The target is a stress-response A/B barrel domain-containing protein from Bacteroidota.

Target sequence: MLRHIVMMKFADRETRDKSARQVASLLNNLPDTVVSLKRMETGINLNTSHAAYDLVLTADFENKEGLEAYRIHPEHVAILNYLKPLVANSTVVDYFIKL

Starting nanobody, numbered sequentially along the chain: EVQLLESGGGLVQAGDSLRLSCAASGRTFSIHAMGWFRQAPGKEREFVAAISFSGSITYYADSVKGRFTISRDNAKNTVYLQMNSLKPEDTAIYYCAAGKIGLFRKVYSPENYEYWGQGTQVTVSS

Structure prediction before any mutation:
């Protein structure tokens, strides 16, 4: 399995909770439409310090081909377009896991 | 929030076509699933069609499959219902609705929609 982790920090601190909840709701429904997406988990960070990120997703794919199919999927691209003006910073980690 | 205004209703004959439009306001329109519902006199509001927030997935009631097409234009904040081969039983007030954010598969129930338009009358004479 390939695990894909993304952490996001929103630009507007006053709306971050609302933005995080909205995006989490959209992401959590993606396994129902994106066949290659085997698992999706989201978390809103309890830590609100200046250095903390706001939202994390953890996604599992069978392989790199599955991750690429997710990356270009219209449902995922629509979420990215919504996120673009809202996100100040993001980071990504991809690695293989044993099941 | 989101405000919705339907247009394009009217009186037509069986077999005719109509196109309904639903103009939406609000910054979050592009992340709401959208639906069309209808209500005939003395009947409960029934599901007609829905479309995912991206526009890539559509849903239809069995009674309208092949005749009605839902679409959306997120740049114009508008959702459409193209109604072809209209029948007298299509006579109703048609309502545009915006789903709760995250609504995906449970599109058929009115309770999963949080914003509603005022409706537009469609009357199909035989």

All structures and effects on binding described here are computed predictions, not laboratory measurements.

Problem: True or false: with I101R in CDR3, the binder is predicted to bind less well than the template (the best design so far, initially the starting nanobody).

Solution: True, so Ile101 stays. Neither version can be placed reliably on the target, leaving no contacts to explain the decline.

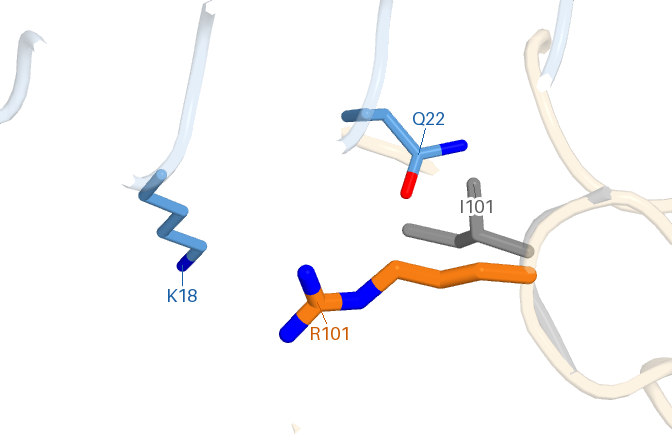
I101R near target Lys18 and Gln22, with the old side chain gray, the new one orange and target residues blue. The close-ups each come from a single predicted structure, whose polar contacts are dashed; the text follows the consensus of the predictions, so the two can differ.

Problem: Is F104N in CDR3 an upgrade over the template?

Solution: Yes, it is a predicted upgrade and becomes the template. The binder now has a defined pose, with Asn104 hydrogen-bonding to the backbone of target Asn29 and resting against Asp32 and Thr33. An amide may suit this polar patch better than a phenyl ring.

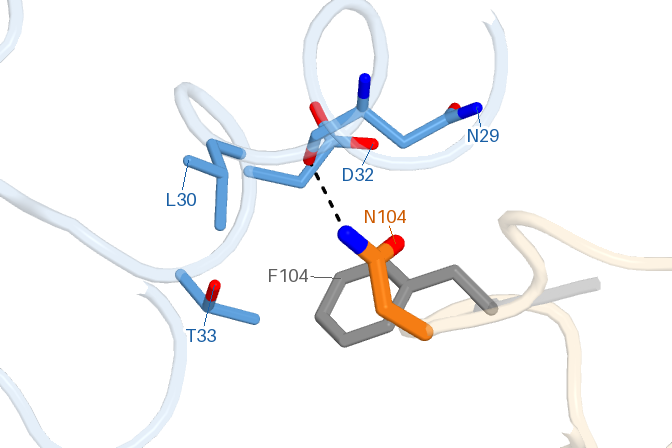
F104N beside target Asn29, Leu30, Asp32 and Thr33.

Problem: Give a verdict on T28F+R105L, in CDR1 and CDR3: tighter, looser or the same binding?

Solution: Much looser, as modelled, and neither replacement is kept. In the template, Thr28 grazes target Gln22 and Tyr82, while Arg105 forms a salt bridge with target Asp32. The mutant has no dependable pose. Lost charge pairing, added bulk or both could be responsible.

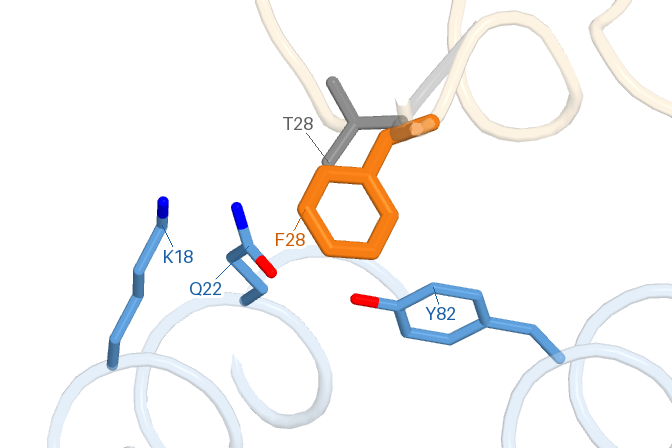
T28F near target Lys18, Gln22 and Tyr82.

Problem: If F53L in CDR2 were adopted, would it be worth keeping?

Solution: Yes, predicted binding improves, and it is kept. Phe53 lies against target Leu26, Glu75, Ala78 and Ile79. Leucine gives up that packing, but the backbones of binder Leu53 and Ser54 now hydrogen-bond to Glu75, which may more than compensate.

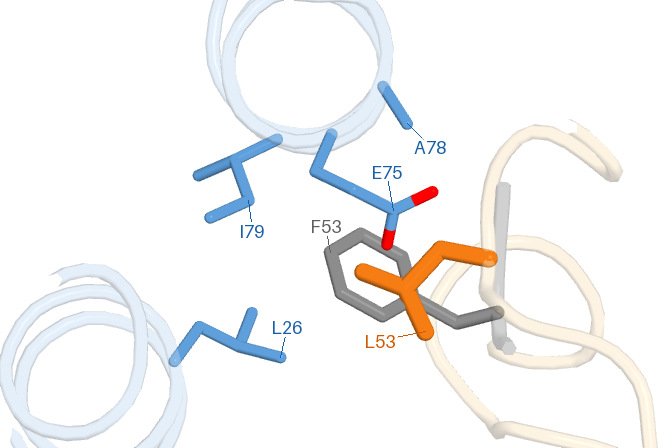
F53L with target Leu26, Glu75, Ala78 and Ile79.

Problem: What consequence does G102P in CDR3 have for binding?

Solution: Predicted binding becomes far weaker, so Gly102 stays. Glycine's backbone hydrogen-bonds to target Asn29, whereas proline only touches Asn29 and Asp32. Binder Ile101 also loses target Gln22 and Leu26. Proline's rigid ring and missing backbone NH probably disrupt the loop's fit.

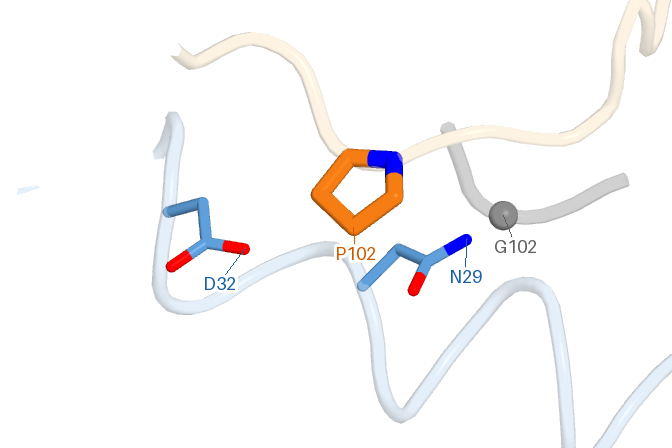
G102P near target Asn29 and Asp32, with the old binder laid onto the new pose.

Problem: True or false: with L53Y in CDR2, the binder no longer binds as well as the template.

Solution: False; it is predicted to bind about as well, and Leu53 stays. Tyrosine restores the packing seen with phenylalanine and hydrogen-bonds to the backbone of target Glu75, but the backbone bonds from binder positions 53 and 54 disappear. The trade appears even.

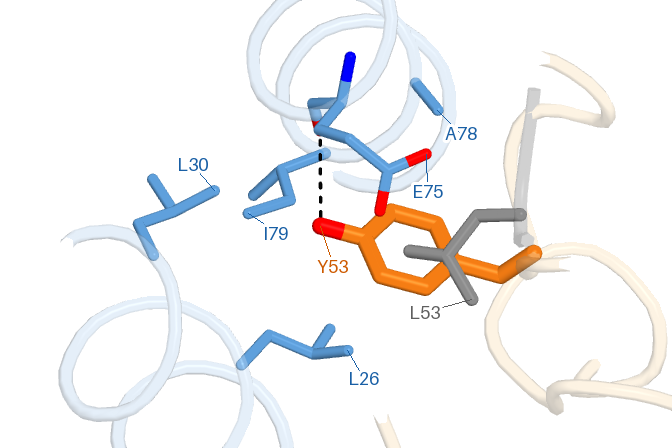
L53Y among target Leu26, Glu75, Ala78 and Ile79.

Problem: Is S30H in CDR1 an upgrade over the template?

Solution: No, it is a predicted downgrade and is dropped. Ser30 only brushes target Tyr82, while histidine sits against it. That added contact does not explain the decline.

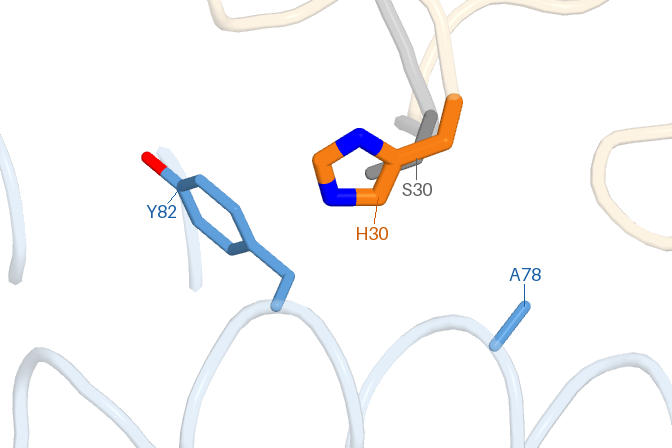
S30H near target Ala78 and Tyr82.

Problem: Give a verdict on N104Y+R105K in CDR3: tighter, looser or the same?

Solution: Tighter, by prediction, and both join the template. Asn104's hydrogen bonds to target Asn29 and Asp32 give way to one from Tyr104 to the backbone of target Leu26, with packing across Asn29, Leu30, Asp32 and Thr33. Binder Lys105 touches Asp32 without arginine's salt bridge. Tyrosine's broader coverage may help, but the two effects cannot be separated.

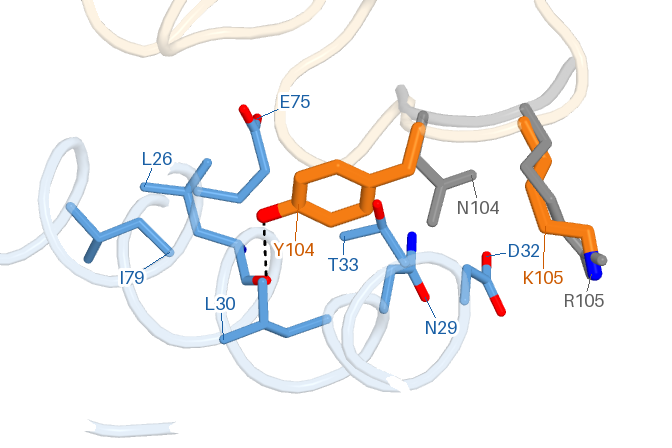
N104Y+R105K beside target Leu26, Asn29, Leu30, Asp32 and Thr33.

Problem: If S52Q in CDR2 were adopted, would it be worth keeping?

Solution: No, predicted binding declines, and the template stands. Ser52 hydrogen-bonds to target Glu75, which glutamine merely touches. Binder Ser56 also loses its bond to Glu75, and Tyr104 leaves target Thr33. The longer side chain seems to fit poorly in this setting.

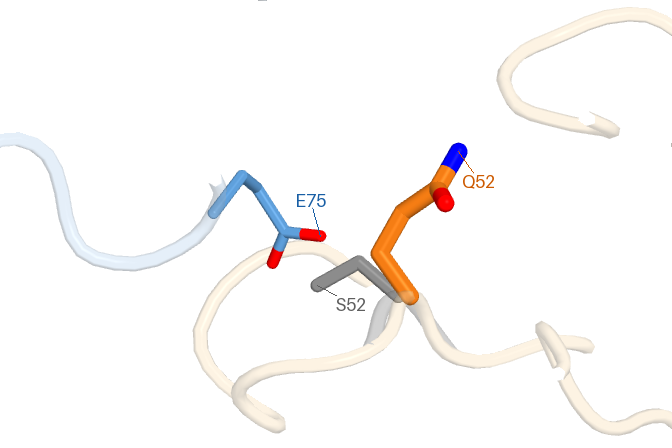
S52Q next to target Glu75.

Problem: What consequence does S56A in CDR2 have for binding?

Solution: Computed binding becomes stronger, and Ala56 is carried forward. Alanine keeps serine's contact with target Pro74 but loses its hydrogen bond to Glu75. A nonpolar group may suit the proline ring, though the contacts alone do not explain the gain.

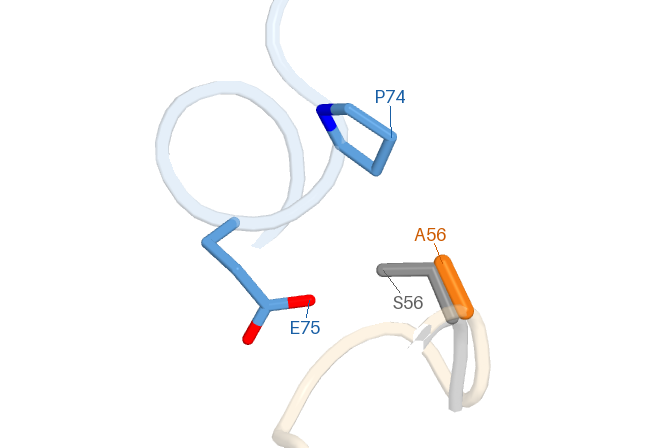
S56A beside target Pro74 and Glu75.

Problem: True or false: with I101L in CDR3, the binder no longer binds as well as the template.

Solution: False; predicted binding is about equal, and the template is unchanged. Both hydrophobic isomers touch target Gln22 and Leu26. Binder Gly102 and Tyr104 lose their hydrogen bonds to target Asn29 and Leu26, perhaps offset by a new one from Tyr104 to target Glu75.

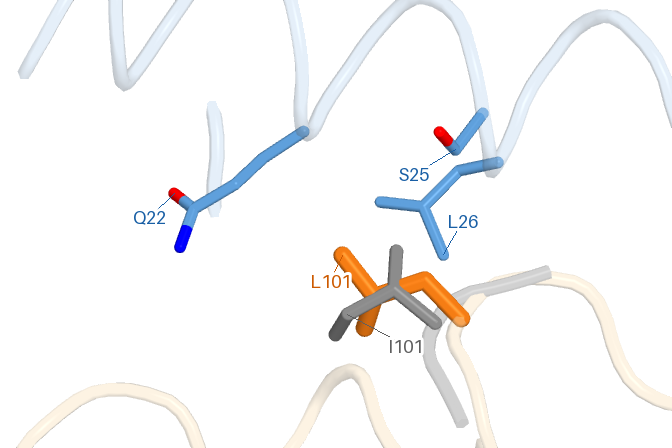
I101L with target Gln22, Ser25 and Leu26.

Problem: Is I31F in CDR1 an upgrade over the template?

Solution: No, it is a large predicted downgrade, so Ile31 stays. Isoleucine nestles against target Leu26 and Tyr82, but with phenylalanine the binder's placement becomes uncertain. The ring may be too bulky for this hydrophobic spot.

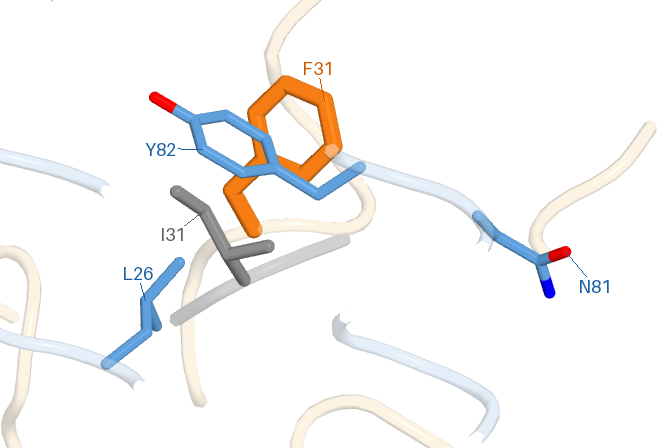
I31F near target Leu26, Asn81 and Tyr82.

Problem: Give a verdict on G55D in CDR2: tighter, looser or the same?

Solution: Far looser in the prediction, so Gly55 stays. Glycine skims target Glu75, whereas aspartate makes no consistent contact, and binder Tyr104 loses target Asp32. Repulsion from Glu75 or the loss of glycine's backbone freedom could be the cause.

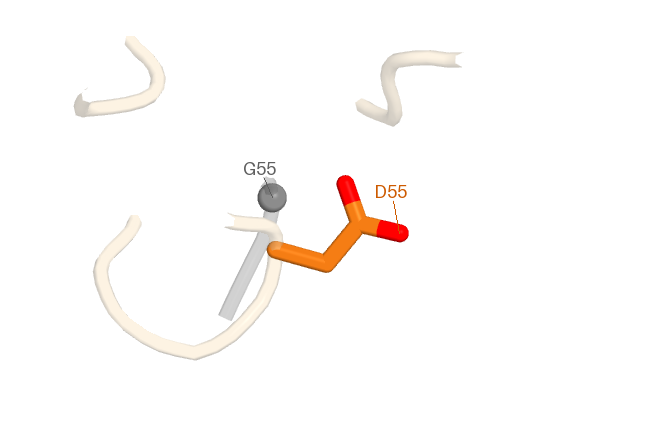
G55D, with no target residue close enough to be drawn.

Problem: If S52Q+I101L, in CDR2 and CDR3, were adopted, would the pair be worth keeping?

Solution: Yes, predicted binding improves, and both are kept. Gln52 trades serine's hydrogen bond to target Glu75 for one to Thr33, while still touching Glu75. Leu101 retains target Gln22 and Leu26, and binder Tyr104 and Lys105 leave target Asp32. Singly, S52Q is harmful in the Ser56 template and I101L is neutral, so glutamine's value seems to depend on Ala56, Leu101 or both.

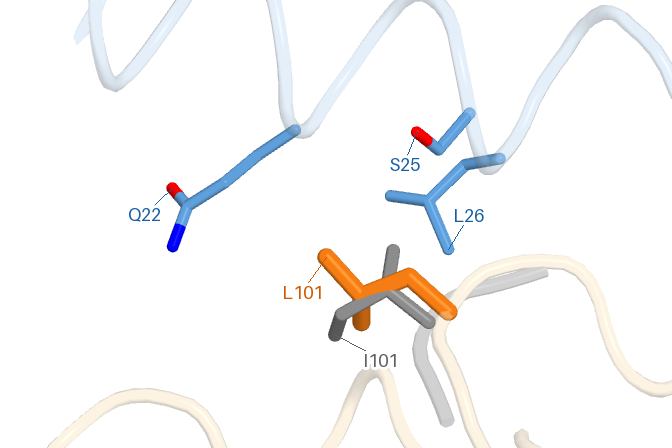
The I101L replacement of this pair, beside target Gln22, Ser25 and Leu26.

Problem: What consequence does G102H+Y104I in CDR3 have for binding?

Solution: Modelled binding becomes much weaker, and both are dropped. His102 touches target Ser25 but lacks glycine's backbone bond to Asn29. Ile104 holds none of tyrosine's contacts, and binder Gln52 loses its bond to target Thr33. Either replacement could be responsible.

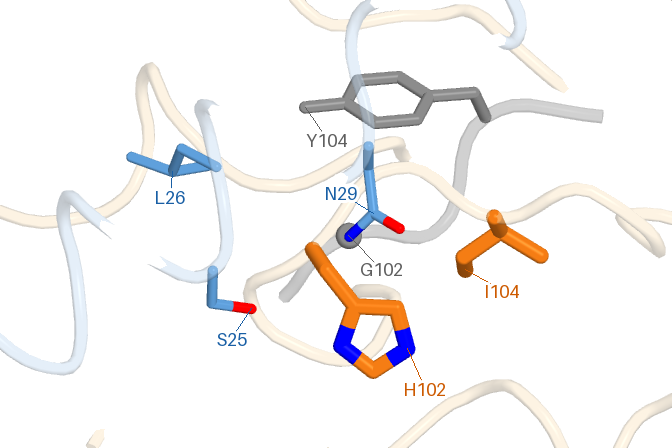
G102H+Y104I near target Ser25, Leu26 and Asn29, with the old binder laid onto the new pose.

Problem: True or false: with Y104V in CDR3, the binder no longer binds as well as the template.

Solution: True, it is predicted to bind far less well, so Tyr104 stays. Valine loses the bond to target Leu26 and the packing against Asn29, Leu30 and Thr33, and binder Gln52 loses its contacts too. Valine's side chain cannot hydrogen-bond and is probably too short to span this patch.

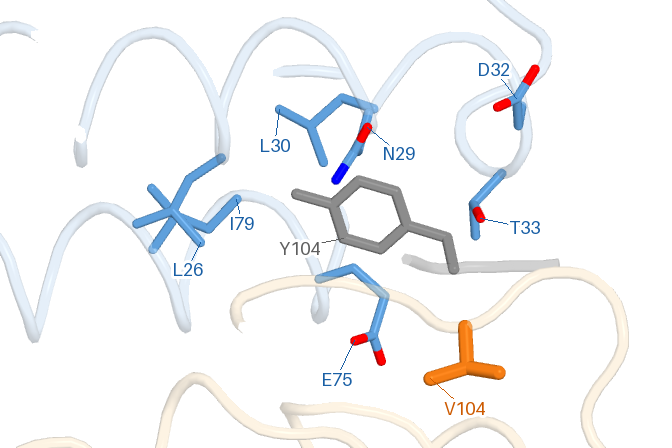
Y104V with target Leu26, Asn29, Leu30 and Thr33.

Problem: Is A56M in CDR2 an upgrade over the template?

Solution: No, it is a predicted sideways move, and Ala56 stays. Both side chains touch target Pro74, and methionine's extra length finds no new partner.

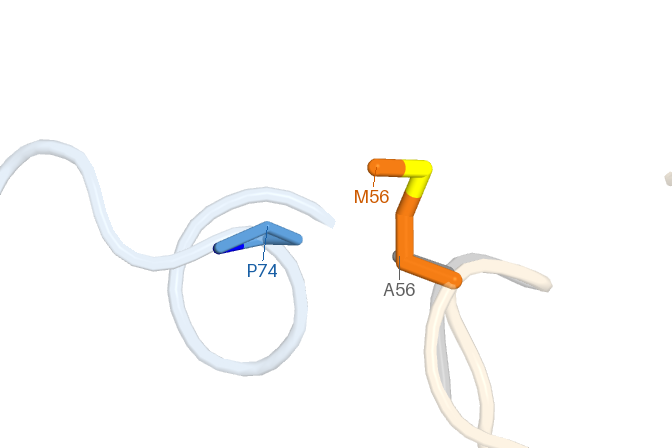
A56M beside target Pro74.

The best design carries S52Q+F53L+S56A+I101L+F104Y+R105K relative to the start. It has a confidently modelled interface and is predicted to bind far better than the starting nanobody.

Final sequence: EVQLLESGGGLVQAGDSLRLSCAASGRTFSIHAMGWFRQAPGKEREFVAAIQLSGAITYYADSVKGRFTISRDNAKNTVYLQMNSLKPEDTAIYYCAAGKLGLYKKVYSPENYEYWGQGTQVTVSS

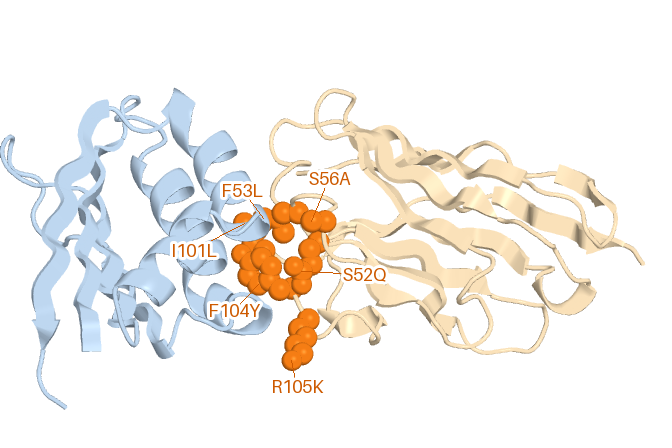
The final complex, with the target pale blue, the binder pale orange and side chains that differ from the start as orange spheres.

The predictions favor a binder that covers two largely helical stretches of the target, Gln22 to Thr33 and Pro74 to Tyr82. In CDR3, they favor a hydrogen-bonding side chain at 104, where tyrosine both reaches the backbone of target Leu26 and packs broadly. They also favor glycine at 102 by target Asn29, and leucine or isoleucine at 101 against Gln22 and Leu26. A salt bridge from 105 to target Asp32 appears dispensable.

In CDR2, they favor hydrogen bonds to target Glu75, supplied by Leu53 and Ser54 or by Tyr53, and a nonpolar residue at 56 against target Pro74, where alanine suffices. Gln52, bonding to target Thr33, is favored in the company of binder Ala56 and Leu101. In CDR1, Ile31 suits target Leu26 and Tyr82, with binder Thr28 also touching Tyr82.

The predictions argue against phenylalanine at binder position 31, histidine at 30, aspartate at 55, arginine at 101, proline at 102, and purely hydrophobic side chains at 104.